Replacements in a minibinder against a bacterial J domain-containing protein

Target sequence: MHTHCALSDEEYWVIWNGSYGIVDTVTIEKTQVLNGVTIAWLEEPYNMVGPFNLTELKLNGCINFEACLIMSAQKWQEDQVQLRSESIRLKREAMARAYEQQARYNYQRQQFSHSNAQVSEKLLRAALNLPAAGELTPFEIKTAYRRLAQETHPDQGGSQEEFVRVTQARDALLKRIM

Starting minibinder: SYISQSKFDEFMDKYEEAFAEVKSRKDLKQLATKFHRSYLKLKMLGLLSFDMQMDMMALYMMMVKKLAAQ

Predicted structure:
């Protein structure tokens, strides 16, 4: 006797990212007891992040989940004034960072694109460490990009200028073989 | 921070295999819709690195191109 009863599935949790002002409701798909602690996984796609401590969540009403919070519906309602105030500040900070990153990216891309209008395909291939001639597939271009992008990505301590250059070379080569 | 690279790779392998094997337009549309929704949820919650976002967008764009060609 399996129940499809809404009452047994009514335990919903709130996931919240204050930086984007995003709220969603989520359910727990799986639990496991380890050393007296219950860990849990959320539904897809969040299950691929990994488990979290459900015992702690139930005790405190909330728990960190990467850049987000998971919280009970009660905690969400009780903390609305505080969460709204914090969200306003986080949104302003995120928007300021996004604006500065976009402005730097556009400036660097504009400088590279101005130069790039005069660049041969051989130079684009060299930027991705690809052979100067021969057939290229989208797969080869993307593979070369992924390897270099990890090394040059600003979040990994890489050069913003190199990341823009590598990204622009990928885009230019893909356009030429489409 | 971000999801682990190994779990992300498993997720991507699942969808890449499903995309390669899909036969009907209806199934492709369902696959693309589900994949895009997962991308948006993960991105908006700050769970994807830049490289992971680019990989997901690239696969999604290939699905959309195939739908438009039919």
């Amino acid at each position: 006797m399996h129940t499809h009863c809404a009452l047994s599935d009514e335990e919903y949790w709130v996931i919240w990212n204050g930086s984007y002002g995003i709220v969603d409701t989520v359910t727990i798909e799986k639990t496991q007891v380890l050393n007296g602690v219950t860990i849990a996984w959320l539904e897809e796609p969040y299950n691929m992040v990994g488990p979290f401590n459900l015992t702690e969540l139930k005790l405190n009403g909330c728990i960190n989940f990467e850049a987000c919070l998971i919280m009970s519906a009660q905690k969400w309602q009780e903390d609305q004034v505080q969460l709204r105030s914090e969200s306003i500040r986080l949104k302003r900070e995120a928007m300021a960072r996004a604006y500065e990153q976009q402005a730097r990216y556009n400036y660097q891309r504009q400088q590279f694109s101005h130069s790039n209008a005069q660049v041969s395909e051989k130079l684009l291939r060299a930027a991705l460490n690809l052979p100067a001639a021969g057939e290229l597939t989208p797969f080869e271009i993307k593979t070369a990009y992924r390897r270099l992008a990890q090394e040059t990505h600003p979040d990994q301590g890489g050069s913003q200028e190199e990341f823009v250059r590598v990204t622009q070379a990928r885009d230019a080569l893909l356009k030429r073989i489409m | 921070s971000y999801i682990s690279q190994s779990k992300f790779d498993e997720f991507m392998d699942k969808y890449e295999e499903a995309f390669a094997e899909v036969k009907s337009r209806k199934d492709l549309k369902q696959l693309a819709t589900k994949f895009h929704r997962s991308y948006l949820k993960l991105k908006m919650l700050g769970l994807l690195s830049f490289d992971m976002q680019m990989d997901m967008m690239a696969l999604y764009m290939m699905m959309v191109k195939k739908l438009a060609a039919q």

All structures and binding changes described here were predicted by computation, and none was observed in an experiment.

Mutant 1. S38D/L45K ranked far worse than the starting design. On the binder's second helix, S38 had rested against target P45, while L45 had nestled among target I15, Y46 and C68, its backbone hydrogen-bonded to target N17. The mutant could not be placed reliably. Charging these largely nonpolar contacts may have been costly, but the replacements could not be judged separately.

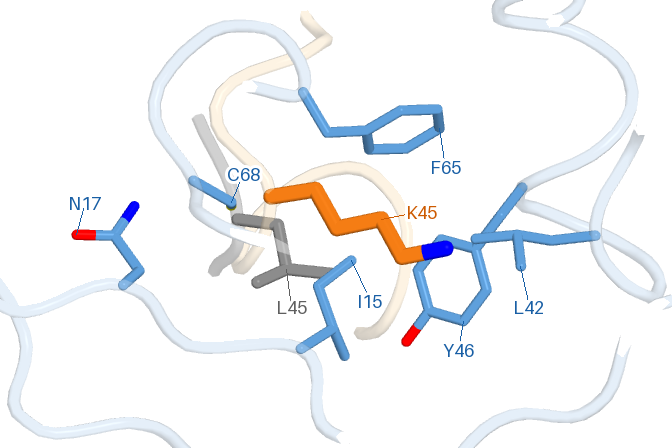
L45K overlaid on the earlier pose near target I15, N17, Y46 and C68, with the old side chain gray, the new one orange and target residues blue. Only one of the repeated predictions is pictured each time, with dashes for its possible hydrogen bonds; the description keeps to bonds found in a majority of the models.

Mutant 2. K43R/M44N/L45K was a far poorer predicted binder. Along the second helix, K43 had grazed target Y20, and M44 had lain against target I22. Two adjacent hydrophobic side chains became polar together, and no dependable complex emerged to show which change mattered. The starting design remained the running best.

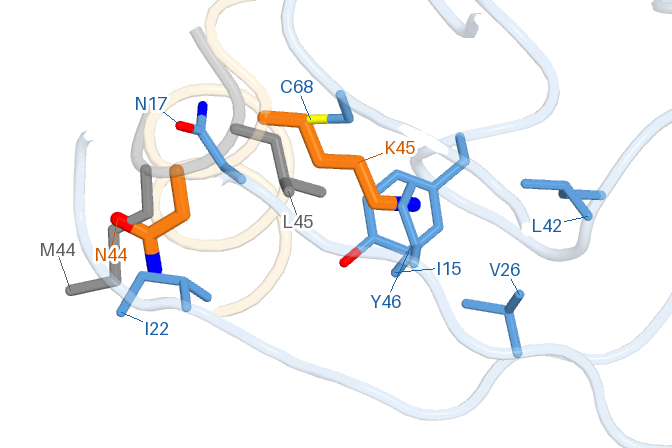
L45K and M44N overlaid on the earlier pose, beside target I15, I22, Y46 and C68.

Mutant 3. Y2G/E17K was predicted to be beneficial and became the running best. In the binder's opening loop, Y2 had only brushed target E66, whereas G2 hydrogen-bonded to it through the backbone, perhaps because glycine allowed a closer approach. Position 17, in the first helix, had no lasting contact either way. The binder also shifted, bringing its K7 against target M48.

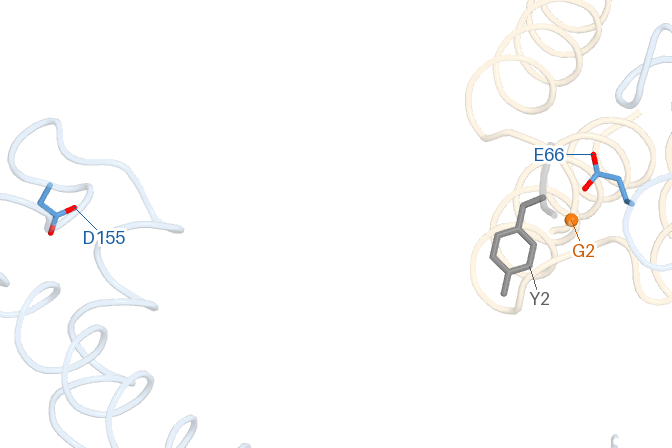
Y2G with target E66 and D155.

Mutant 4. F11M/G46F ranked worse and was dropped. In the first helix, F11 had touched target E44 and M48, but methionine kept only M48. In the loop after the second helix, F46 reached target S19, Y20 and A67, where glycine had made little contact. However, the binder moved, separating its I3, K7 and L47 from target V49, M48 and Y46, respectively. These losses may have outweighed the added packing.

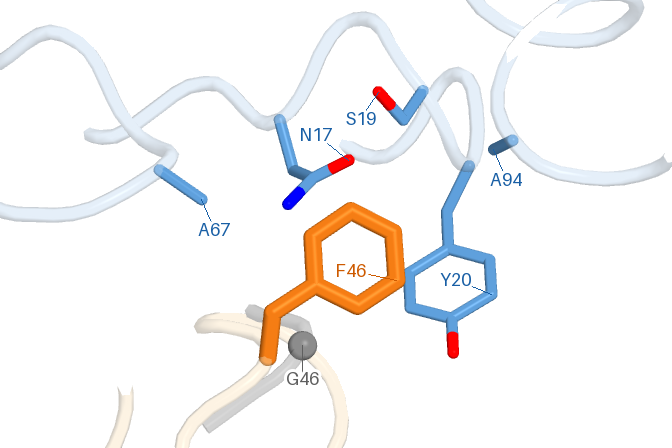
G46F near target S19, Y20 and A67, with the old binder overlaid on the new pose.

Mutant 5. F8Y/F11H was less likely to bind, by the model, and was not kept. In the first helix, Y8 leaned more fully on target M48, and H11 retained M48 while trading target E44 for a hydrogen bond to target N47. In the shifted pose, binder K41 formed a salt bridge with target D24, but binder I3 left target V49. The new polar contacts apparently did not repay the lost packing.

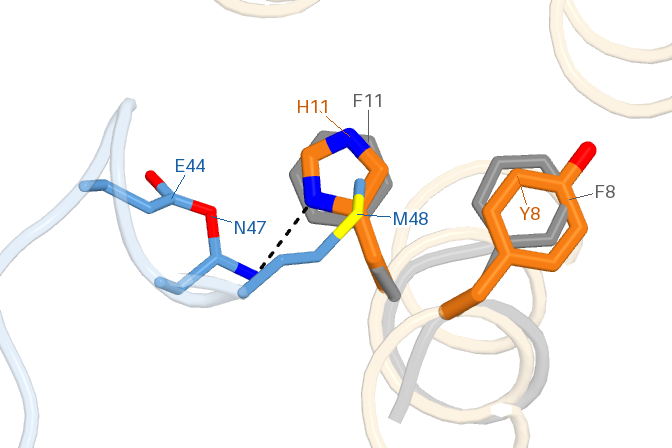
F11H and F8Y beside target E44, N47 and M48, with the old binder overlaid on the new pose.

Mutant 6. K7Q/K34N was predicted to be deleterious and was discarded. Q7 hydrogen-bonded to the backbone of target M48, a residue the lysine had lain against. In the second helix, the short, neutral N34 could not preserve lysine's salt bridge to target E44. The binder shifted, pairing its D51 with target R170 but pulling its F11 off E44. A looser hold on E44 was a plausible cause.

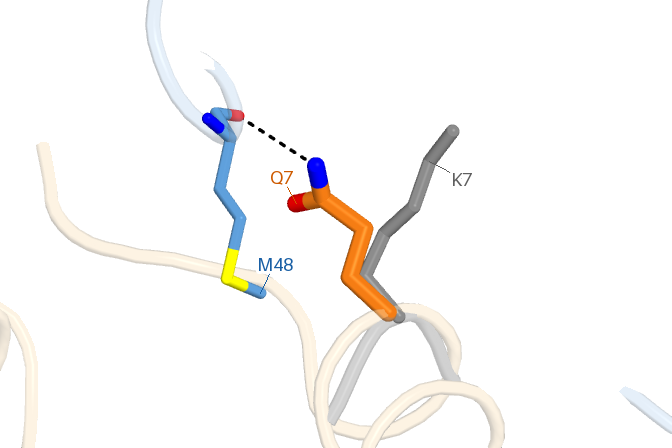
K7Q beside target M48, with the old binder overlaid on the new pose.

Mutant 7. F19M/L45K/M61K ranked better and became the running best. Binder positions 19 and 61 had no persistent target contact before or after. Like leucine, K45 lay against target I15 and Y46 and kept the backbone bond to target N17. It also touched target C68 and hydrogen-bonded to the backbone of target I22, while a shift brought binder L47 onto target V49. Lysine's greasy stem and polar tip seemed to suit this site, so the results of mutants 1 and 2 probably depended on the accompanying replacements or the earlier background.

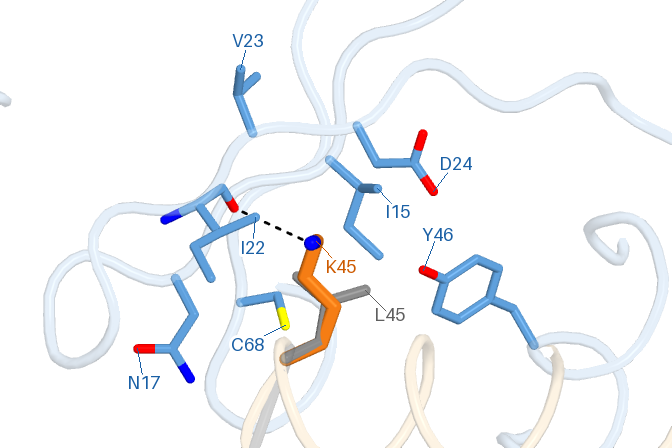
L45K among target I15, N17, I22, Y46 and C68, with the old binder overlaid on the new pose.

Mutant 8. F11W/M44N/D55E was predicted to be neutral, leaving the running best unchanged. W11 kept target M48 and used its ring NH to hydrogen-bond to target E44. N44 still met target I22, and in the third helix E55 reached target R146, where D55 had lacked a stable partner. A larger aromatic seemed tolerable at position 11, although gains and losses might have cancelled.

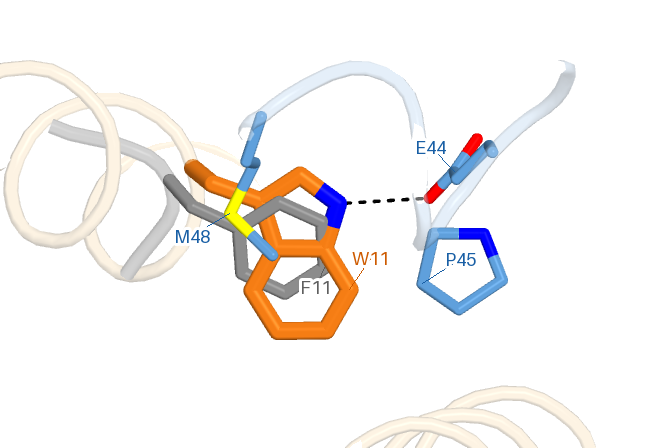
F11W beside target E44, P45 and M48.

Mutant 9. K43R/D55E was a better predicted binder and was carried forward as the running best. R43 skimmed target Y20 just as lysine had. E55 formed a salt bridge with target K142, plausibly through glutamate's extra reach, and binder F50 gained contact with target Q101. The contacts pointed toward position 55, but neither replacement was tested alone.

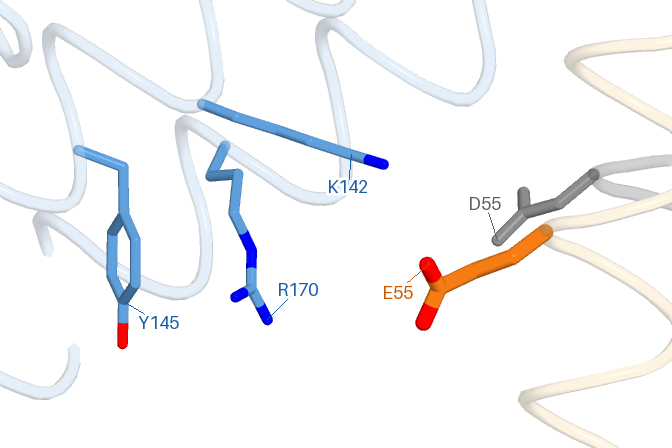
D55E with target K142, Y145 and R170.

Mutant 10. G2Y/K7R/K14R ranked far worse and was set aside. G2 had been lightly touching target V49 and E66, K7 had rested on target M48, and K14, in the first helix, had formed a salt bridge with target E44. No trustworthy pose was found. Both arginines preserved the charge, so bulk or shape may have mattered, there or at the restored tyrosine.

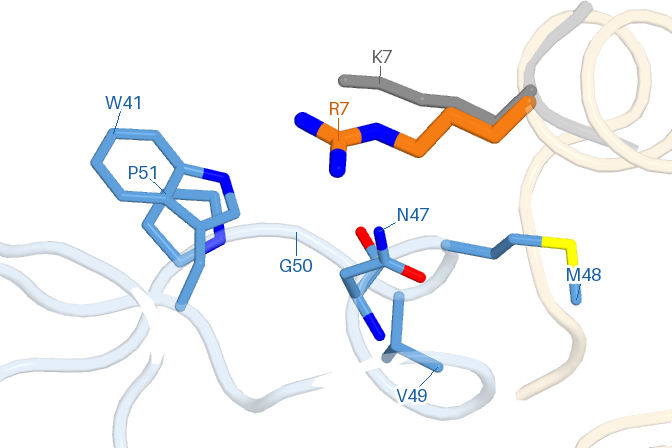
K7R overlaid on the earlier pose, near target N47, M48 and V49.

Mutant 11. F11L/D13N was far less likely to bind, by the model, and was also left behind. Binder F11 had covered target E44 and M48, and nearby D13 had formed a salt bridge with target R146. The mutant's placement was uncertain. Losing the broad ring, the negative charge or both could have been responsible.

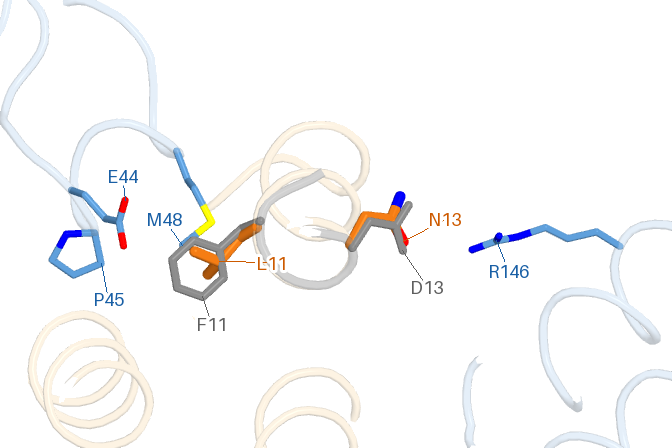
F11L and D13N overlaid on the earlier pose, with target E44, P45, M48 and R146.

Mutant 12. S4P/M44N ranked better and took over as the running best. P4, in the opening loop, touched target M48 as lightly as serine had, and N44 preserved methionine's contact with target I22. Binder L47 lost target V49 and C68, and binder M54 lost target Y105. The contacts did not explain the gain, though proline might have stiffened the loop.

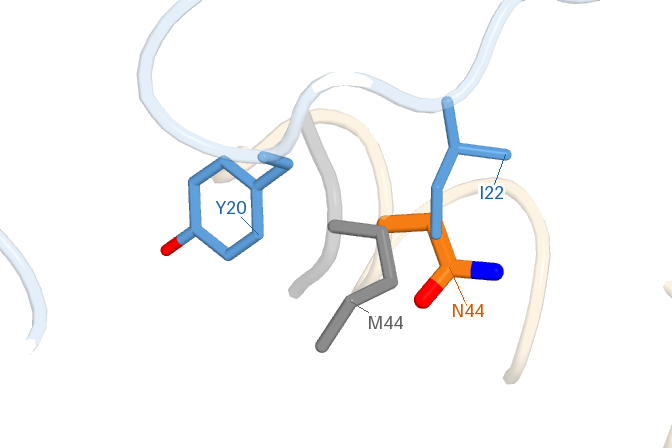
M44N beside target Y20 and I22.

Mutant 13. K7R/K14E/E55M was predicted to be strongly deleterious and was not retained. K7 had lain on target M48 and K14 had paired with target E44, while E55 no longer had a consistent partner. No reliable complex was obtained. Glutamate at position 14 would be expected to repel E44, but K7R, shared with mutant 10, was also suspect.

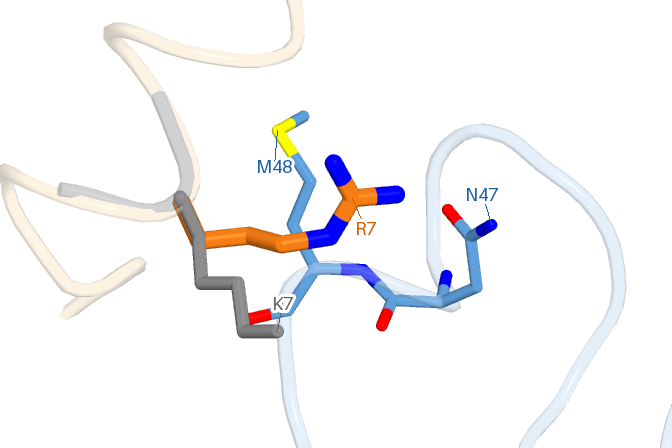
K7R overlaid on the earlier pose, beside target N47 and M48.

Mutant 14. K45E/G46S was a far poorer predicted binder, so the running best stood. E45 kept the contacts with target I15, Y46 and C68, and both new residues added hydrogen bonds to target N17. However, the bond to the backbone of target I22 disappeared. Burying a carboxylate in this largely nonpolar site may have been costly, as may losing glycine's flexibility in the loop.

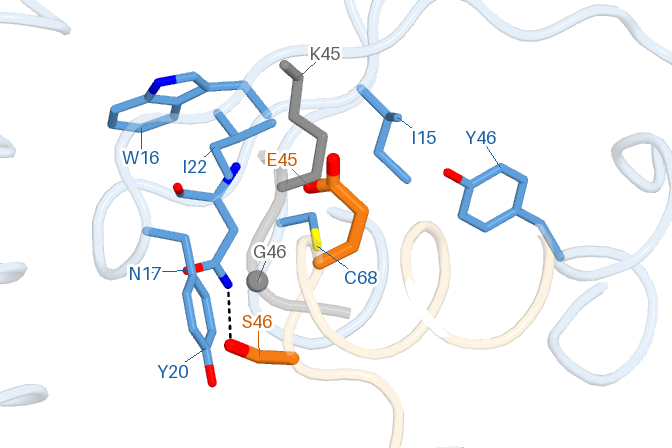
K45E and G46S near target I15, N17, I22, Y46 and C68.

Mutant 15. Y15K/K45N/F50Q ranked far worse and was not adopted. In the first helix, K15 turned tyrosine's hydrogen bond to target E44 into a salt bridge, but binder K14 lost its own, suggesting that the lysines competed. The shorter N45 stayed against target I15, Y46 and C68 but hydrogen-bonded to Y46 instead of the I22 backbone. Position 50, in the third helix, had no lasting contact either way. Either disturbed site could have contributed.

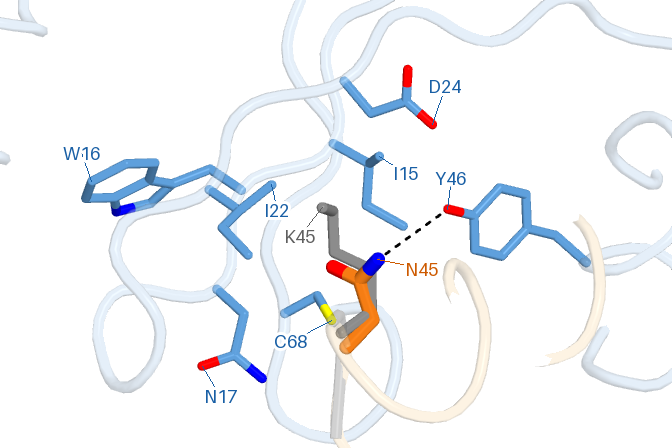
K45N among target I15, N17, I22, Y46 and C68.

The overall best was mutant 12, which carried Y2G/S4P/E17K/F19M/K43R/M44N/L45K/D55E/M61K. It ranked far better than the starting design, and its interface was predicted with confidence.

Final minibinder: SGIPQSKFDEFMDKYEKAMAEVKSRKDLKQLATKFHRSYLKLRNKGLLSFDMQMEMMALYKMMVKKLAAQ

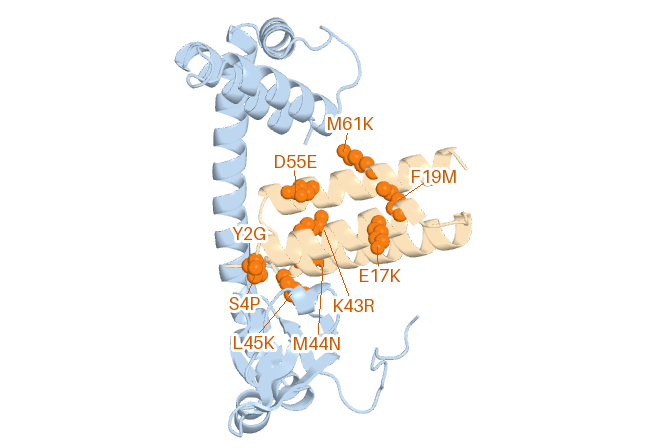
The final complex, with the target pale blue, the binder pale orange and side chains that differ from the start as orange spheres.

The predictions favored a binder that covered target P45, Y46, M48 and V49 with nonpolar surface, supplied by binder I3, F11 and L42, the stems of K7 and K41, and the small S38. Position 11 seemed to prefer a large aromatic. Target E44 was best met by a lysine at binder position 14 and a hydrogen-bonding tyrosine at 15. The site formed by target I15, Y46 and C68 suited a long side chain with a nonpolar stem at binder position 45, with lysine also reaching the target's I22 backbone. At the edges, binder G2 and L47 met target E66, and asparagine sufficed at binder position 44 against target I22.

Because replacements always came in groups, the cautions remained inferences. The predictions disfavored designs with an acid at binder position 14, 38 or 45, arginine at 7, a smaller residue at 11, asparagine at 34 or 45, or anything replacing glycine at 46. Extra hydrogen bonds and salt bridges often failed to improve predicted binding when established contacts were lost.